Scientist: The target is the gliding motility-associated protein GldM C-terminal domain-containing protein from a Flavobacteriales bacterium: MPRSLLLALALPCASFALAQVSECPTYHRFNCERSGDARFSVNGQSRSAMVKIGEETELNIIVYRGQDYRISVCYDEKILGEGLAIRLVEKIRTNKPGGAKGDMIETEKVLWDNTEHDMVPSIEFSCTATKRIAVEVNAPGAAERKGKKAEIDIGCVGILIEHMPSPGIGF

The starting nanobody, numbered sequentially along its chain, is: QVQLVESGGGLVQPGGRLRLSCAASGFVDKIRIMQWYRQSPGTERELVAAIRMKTDETDYGDSVKGRFTISRDNAKTTVYLEMNSLKPEDTATYYCSALASNVKYWGRGTQVTVSS

Predicted structure:
Amino acid sequence: MPRSLLLALALPCASFALAQVSECPTYHRFNCERSGDARFSVNGQSRSAMVKIGEETELNIIVYRGQDYRISVCYDEKILGEGLAIRLVEKIRTNKPGGAKGDMIETEKVLWDNTEHDMVPSIEFSCTATKRIAVEVNAPGAAERKGKKAEIDIGCVGILIEHMPSPGIGF
Amino acid sequence: QVQLVESGGGLVQPGGRLRLSCAASGFVDKIRIMQWYRQSPGTERELVAAIRMKTDETDYGDSVKGRFTISRDNAKTTVYLEMNSLKPEDTATYYCSALASNVKYWGRGTQVTVSS
């Protein structure tokens, strides 16, 4: 009997969910599509995360003045649902009102929210001031699985960050 | 819909080589990335290699880098995994995967066994 035939019958169906979870640390490397613009290169802050439906997941990054960025998100819609919600927020530190000298609070300024842009999975922008931003994602869950047992409510998300020097018109 | 069929698995001695193939059919024009995964009994599935179908850009898992090579045919419907310097640790079921739009499709796998 061919050994490969017997082994092939035993494995395929049980492995999908486990493989998805185990691949998460490198998901963005293997699953995200690069920009069609060859001037962009992958930024080292790119990261993958395990995302649970109904929970917000956040990646903090620093963007630098004089760079153009593309931030995109990749995932499997069969697992996390159509239309991952994505926000870019700026973390702003200010003095605490009425606080002691040096007391600081952190507030958020929403820079972009894809729910206002047809749920597109990516944005390109020029960075005009160095700042810390958070990439926040929320998975809606698959419509076909609503009302089903919640055993498959976790999936991988790749957050691909690409950058290039801003095209200069300089003197 | 995309269907993926792997072939080329088998038994090989340590230090040997194998070439796996994955043929894609169906809506192949939508495939943007094709990949190889592997899974050994009692372990989690591992990403092995990926190729971006438009640019031929490749990436590899750390455990196989320098020994394995992913490539594709001119028609962009078949990908290959050339496996050299095979070790017993490479014994696994190897799965082909394709990302088409935002949906991941899987093949049924082919067994590779590296043993004396």
């Amino acid at each position: 009997m061919p050994r490969s035939l017997l082994l092939a019958l035993a494995l395929p169906c049980a492995s999908f969910a486990l493989a998805q979870v185990s691949e998460c640390p490198t998901y963005h490397r293997f699953n995200c599509e690069r920009s069609g613009d060859a001037r962009f290169s992958v930024n080292g802050q790119s990261r993958s995360a395990m995302v649970k439906i109904g929970e917000e997941t956040e990646l903090n990054i620093i963007v630098y003045r004089g760079q153009d960025y593309r931030i995109s998100v990749c995932y499997d819609e069969k697992i996390l649902g159509e239309g991952l919600a994505i926000r870019l927020v700026e973390k702003i530190r200010t003095n605490k009102p009425g606080g002691a000298k040096g007391d600081m609070i952190e507030t958020e300024k929403v820079l972009w929210d894809n729910t206002e842009h047809d749920m597109v999975p990516s944005i390109e922008f020029s960075c005009t001031a160095t700042k810390r931003i958070a990439v926040e994602v929320n998975a809606p869950g698959a419509a076909e699985r609503k009302g089903k047992k919640a055993e498959i409510d976790i999936g991988c998300v790749g957050i691909l960050i690409e950058h290039m020097p801003s095209p200069g018109i300089g003197f | 819909q995309v269907q993926l069929v792997e072939s080329g698995g088998g038994l090989v001695q340590p230090g040997g080589r194998l070439r796996l193939s994955c043929a894609a059919s169906g809506f192949v024009d939508k495939i943007r990335i094709m990949q190889w995964y592997r899974q050994s009994p009692g372990t989690e599935r591992e990403l092995v290699a990926a190729i971006r179908m438009k640019t031929d850009e490749t990436d590899y898992g750390d455990s196989v880098k320098g020994r394995f090579t992913i490539s594709r045919d001119n028609a962009k419907t078949t990908v290959y995994l050339e496996m050299n310097s095979l070790k017993p640790e490479d014994t696994a079921t190897y799965y082909c995967s394709a990302l088409a739009s935002n949906v991941k499709y899987w093949g049924r796998g082919t067994q590779v066994t590296v043993s004396s």

Colleague: Every structure here, and every gain, loss or unchanged result, is a computational estimate rather than a measurement.

Scientist: The first candidate is D59N, in CDR2. The binder's D59 forms a salt bridge with target R29 and rests against target F30. What happens?

Colleague: It ranks worse, and the complex cannot be modelled with confidence. Asparagine is similar in size but neutral, so the negative charge facing R29 probably matters.

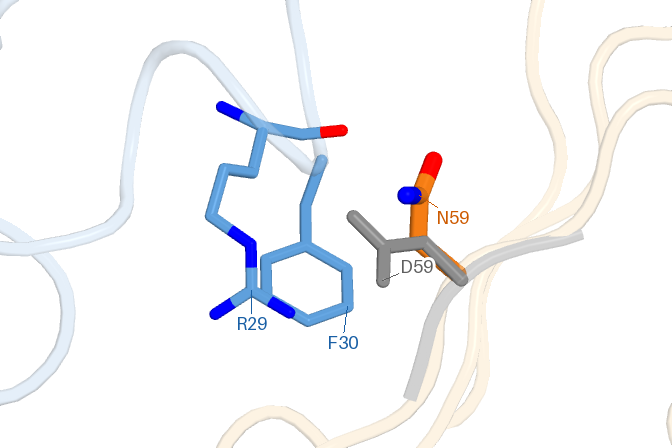
D59N beside target R29 and F30, with the old side chain gray, the new one orange and target residues blue. Dashes in these pictures mark polar contacts in a single prediction; the text counts only contacts that most of the models share.

Scientist: What about A50L+R52K+E57Q, all in CDR2? A50 lies against target F30. R52 hydrogen-bonds to the backbone of target R29 and C32 and touches target R34, which forms a salt bridge with E57.

Colleague: That is predicted to be very damaging, with no reliable binding geometry. Leucine may crowd F30, lysine offers fewer hydrogen bonds, and glutamine gives up the charge pair, but their effects cannot be separated.

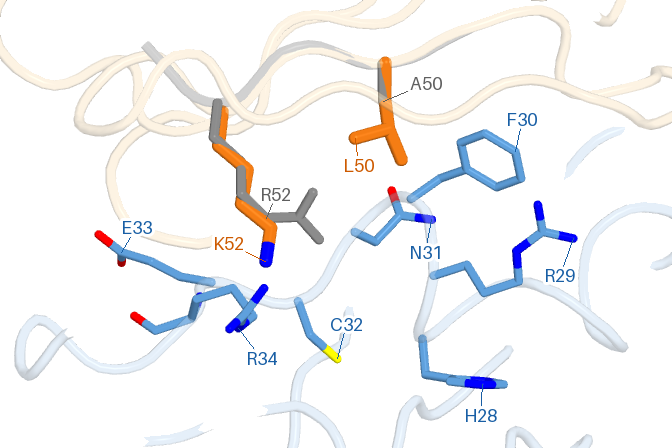
R52K and A50L, overlaid on the earlier design's pose, with target residues H28 through R34.

Scientist: And R52Q alone, replacing the arginine that reaches the target backbone at R29 and C32?

Colleague: It outperforms the starting design in silico and becomes the current lead. Q52 hydrogen-bonds to the backbone of target C32 and R34 and still leans on R34, while framework E44 gains a hydrogen bond to target S22. A neutral amide plausibly satisfies the backbone without putting positive charge near two target arginines.

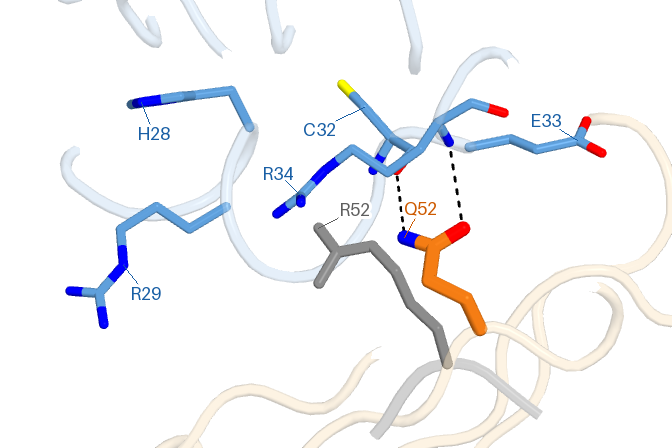
R52Q with target H28, R29, C32, E33 and R34.

Scientist: Next is A50I+N102E+Y105Q. A50 touches target F30. In CDR3, N102 lies against target Y75 and E77, sharing a backbone hydrogen bond with E77, and Y105 only grazes target K78.

Colleague: It ranks far worse, and its placement on the target is uncertain. Isoleucine may be too bulky beside F30, and E102 could repel E77, though neither is examined alone.

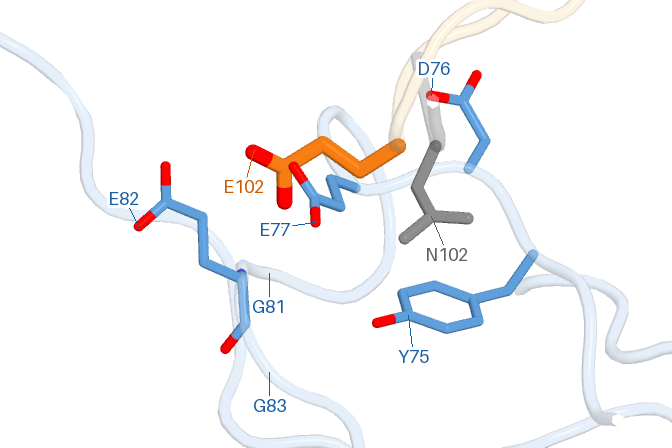
N102E, overlaid on the earlier design's pose, with target Y75, D76, E77, G81, E82 and G83.

Scientist: How does V28T fare? That CDR1 valine has no lasting contact with the target.

Colleague: It is predicted to be harmless, ranking about level, so the current lead stays. Threonine also makes no persistent contact, which probably explains the result. Elsewhere, binder E44 picks up a contact with target A19.

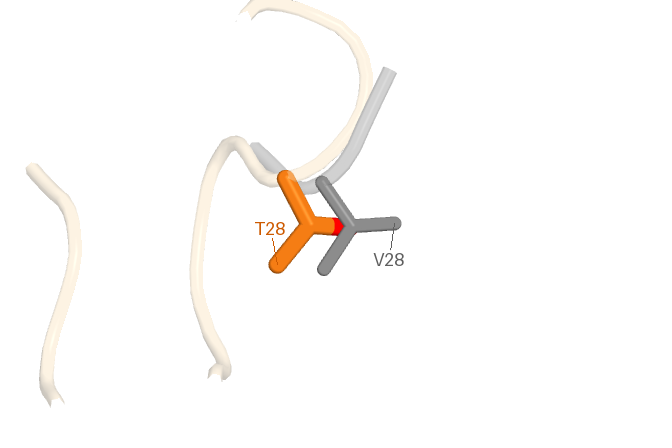
V28T, with no target residue close enough to be drawn.

Scientist: Consider I33L+D59E+N102K. I33, in CDR1, sits against target N31 and C32. D59 contacts target R29 and F30, and N102 contacts target Y75 and E77.

Colleague: This candidate underperforms in silico. L33 adds a contact with target E33, and E59 forms salt bridges with both R29 and R34. K102 still touches E77 but loses Y75 and the backbone hydrogen bond. Those losses may outweigh the gains, although no single substitution can be blamed.

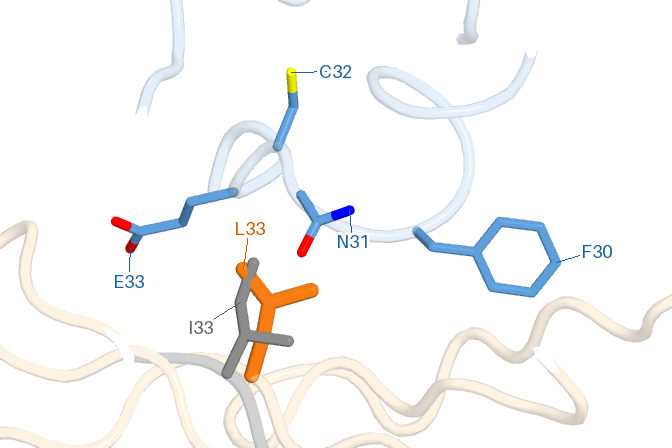
I33L with target F30, N31, C32 and E33.

Scientist: What about I33V+Q52L+N102D? These replace the residues against target N31 and C32, the backbone of C32 and R34, and Y75 and E77, respectively.

Colleague: Together they are predicted to be strongly harmful, and no dependable complex emerges. Valine fills less space, leucine's side chain cannot hydrogen-bond, and aspartate brings negative charge toward E77. Any of these could contribute.

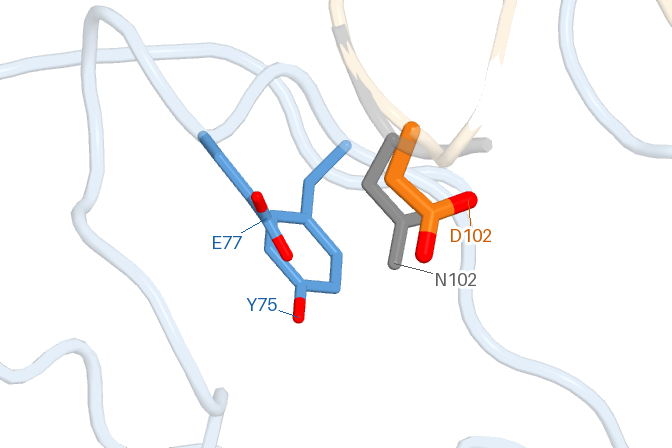
N102D, overlaid on the earlier design's pose, with target Y75 and E77.

Scientist: Now take K30R+T58P+N102Q. Neither K30 in CDR1 nor T58 in CDR2 touches the target consistently, while N102 meets target Y75 and E77.

Colleague: The combination is predicted to be advantageous, and all three carry forward into the current lead. Q102 keeps the old contacts and adds hydrogen bonds to the backbone of target V73 and Y75. Framework R45 gains contacts with target F16 and A19, while R30 and P58 make no stable ones.

Glutamine's extra reach without added charge is a plausible explanation, as the candidates with E, K or D there all rank lower. But R30 or P58 could also help by shaping their loops, so the credit is shared.

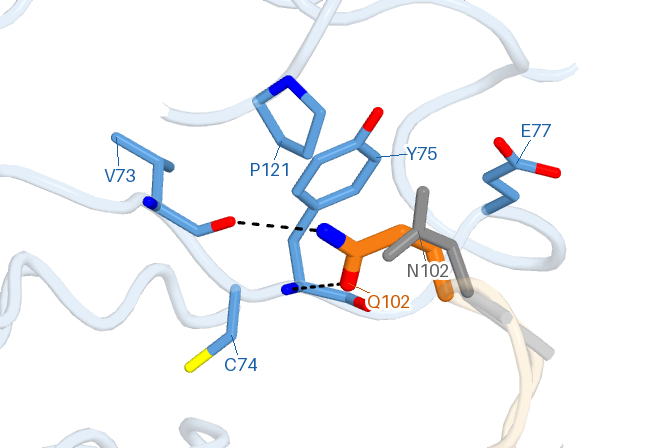
N102Q with target V73, C74, Y75, E77 and P121.

Scientist: What does Q35I+K54R+S101L do? Q35, in CDR1, hydrogen-bonds to target N31 and the backbone of target F30. K54 in CDR2 brushes target E33 and G36, and S101 in CDR3 just reaches target E77.

Colleague: It ranks worse than the current lead. R54 gains a salt bridge with E33, but I35 hardly meets F30 and N31, and L101 has no persistent contact. Losing Q35's hydrogen bonds is a likely cost, though it is not isolated.

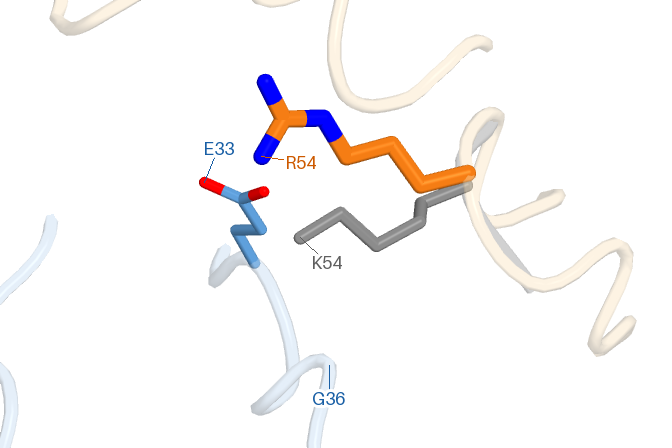
K54R with target E33 and G36.

Scientist: And K104N? This CDR3 lysine forms a salt bridge with target E23, hydrogen-bonds to target N31, rests on target D76, and makes backbone hydrogen bonds with D76 and target K78.

Colleague: It underperforms by a wide margin in silico. N104 only skims N31, D76 and K78. Framework Y37 also loses its hydrogen bond and packing with E23, and binder I33 loses a contact with target E33. Lysine's length and charge seem to suit this acidic area and to support neighboring contacts.

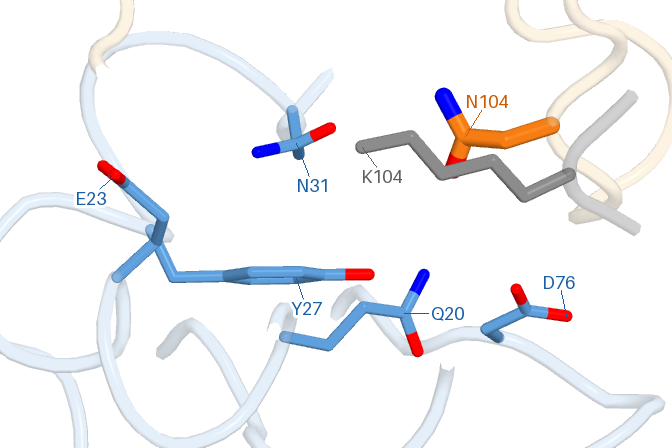
K104N with target Q20, E23, Y27, N31 and D76.

Scientist: How about L99I, in CDR3, where the leucine lies against target N31?

Colleague: That is predicted to be helpful, and it joins the current lead. I99 still touches N31, and binder K54 now rests on target G36. Some contacts disappear: binder I33 with target E33, R45 with target A19, and K104's backbone bond to target D76. The contacts do not clearly explain the gain, though isoleucine's branching near the backbone might steady the loop.

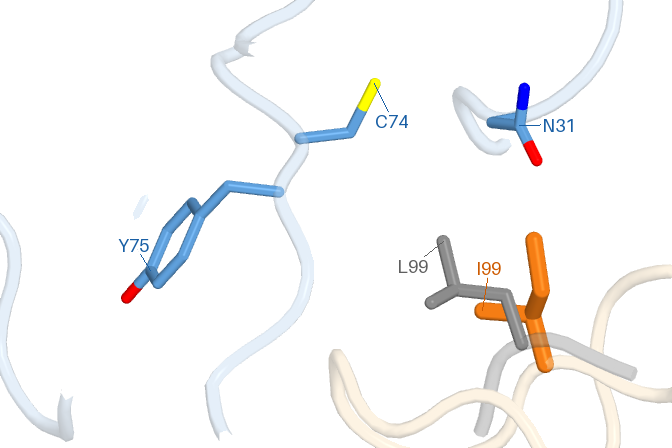
L99I with target N31, C74 and Y75.

Scientist: What happens with I33K, given that the isoleucine nestles against target N31 and C32?

Colleague: It ranks far worse, with no trustworthy model of the complex. Although target E33 is nearby, this spot probably suits a compact nonpolar side chain better than a long, charged one that is costly to bury.

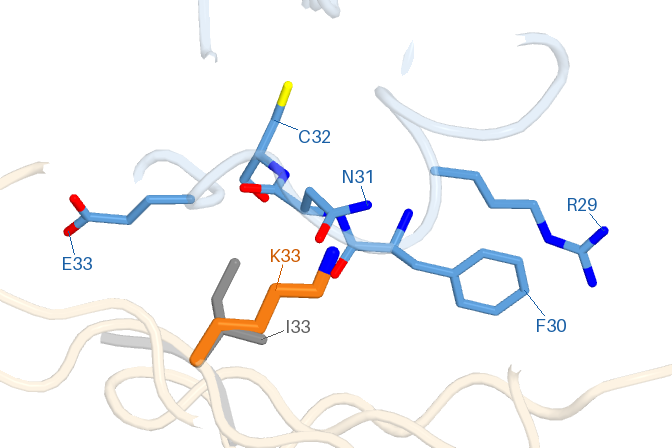
I33K, overlaid on the earlier design's pose, with target residues R29 through E33.

Scientist: And D29S? The binder's D29, in CDR1, has no regular target partner.

Colleague: It is predicted to be tolerated, with about the same ranking, and is not adopted. Serine finds no partner either, so the charge here appears to matter little.

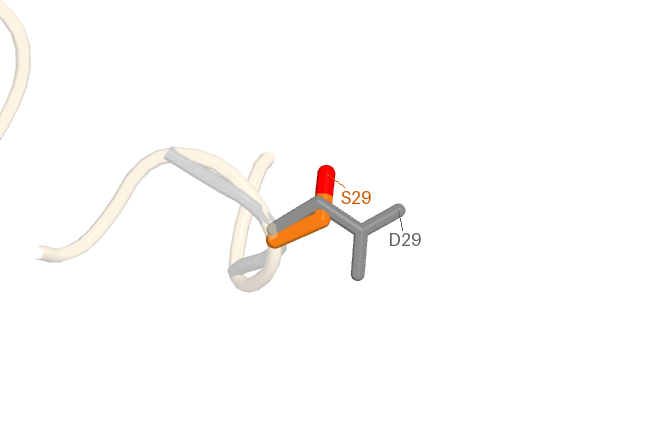
D29S, with no target residue close enough to be drawn.

Scientist: Take R32Q+D59A+I99L. R32, in CDR1, lies against target E33 in a salt bridge. D59 pairs with target R29 and touches F30, and I99 touches target N31.

Colleague: That is predicted to be severely damaging, and the binding geometry is unresolved. It removes the charges behind two salt bridges and undoes L99I. Earlier single substitutions suggest that positions 59 and 99 both contribute, while R32's share is unknown.

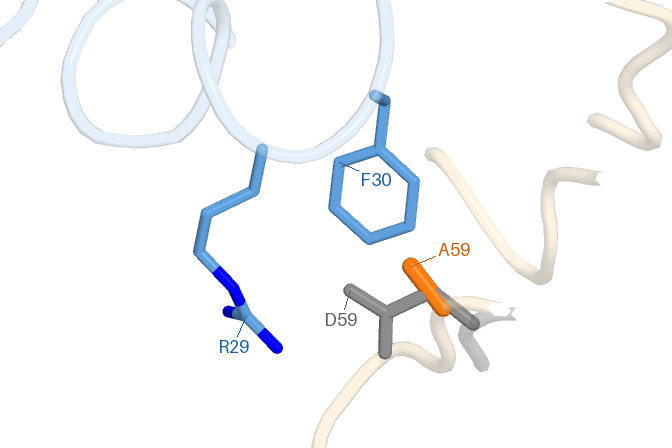
D59A with target R29 and F30.

Scientist: What about V28T on the current lead, where the valine still has no consistent target contact?

Colleague: Again it ranks about the same and is left out. Threonine makes no lasting contact, and its similar shape probably leaves the loop undisturbed.

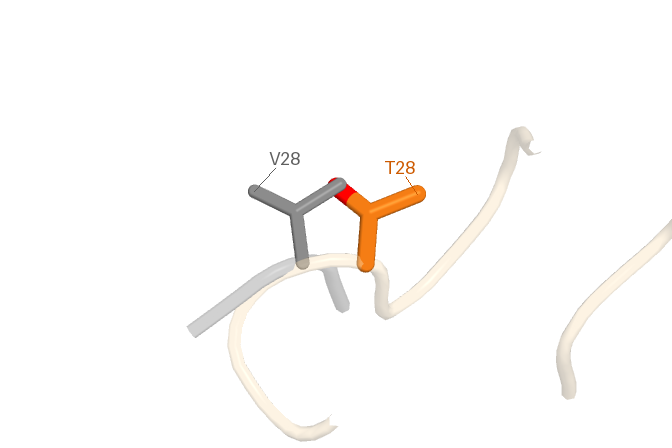
V28T on the current lead, with no target residue close enough to be drawn.

Scientist: Which design comes out best overall?

Colleague: The one carrying K30R+R52Q+T58P+L99I+N102Q. It ranks far better than the start, with a confidently predicted interface. Its sequence is: QVQLVESGGGLVQPGGRLRLSCAASGFVDRIRIMQWYRQSPGTERELVAAIQMKTDEPDYGDSVKGRFTISRDNAKTTVYLEMNSLKPEDTATYYCSAIASQVKYWGRGTQVTVSS

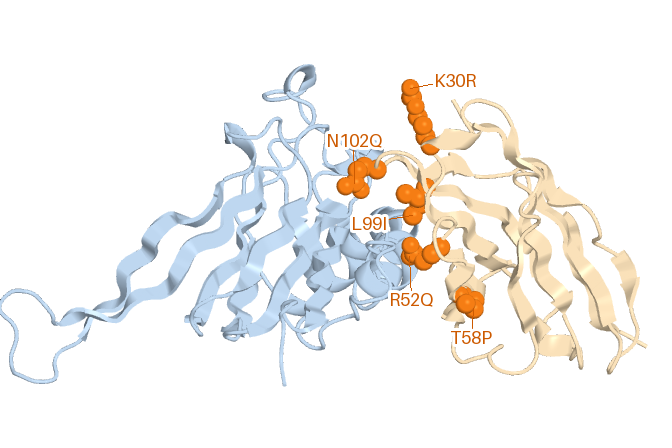
The whole final complex, with the target pale blue, the binder pale orange and side chains that differ from the start as orange spheres.

Scientist: So what does this target want from a binder?

Colleague: Around the target's stretch from R29 to R34, the predictions favor an acid at binder position 59 for R29, neutral glutamine at 52 for the backbone, and isoleucine at 33 and 99 against N31. The best design also keeps R32 and E57 paired with target E33 and R34, Q35 hydrogen-bonding to F30 and N31, and L47 and a small A50 against F30. Those roles are less certain, since none of these residues is changed alone.

On the CDR3 side, the predictions favor a long, positive K104 near target N31 and K78 and, more tentatively, Q102 reaching the backbone of V73 and Y75. Framework Y37 and E44 add hydrogen bonds to target E23 and S22.

They disfavor neutralizing D59, putting lysine at 33, or trading K104 for asparagine. Bulk at 50, charge at 102, and nonpolar residues at 35 or 52 also look risky, though only from combined substitutions. Positions 28 and 29 tolerate the small polar replacements tried, and an extra salt bridge does not guarantee a better predicted design.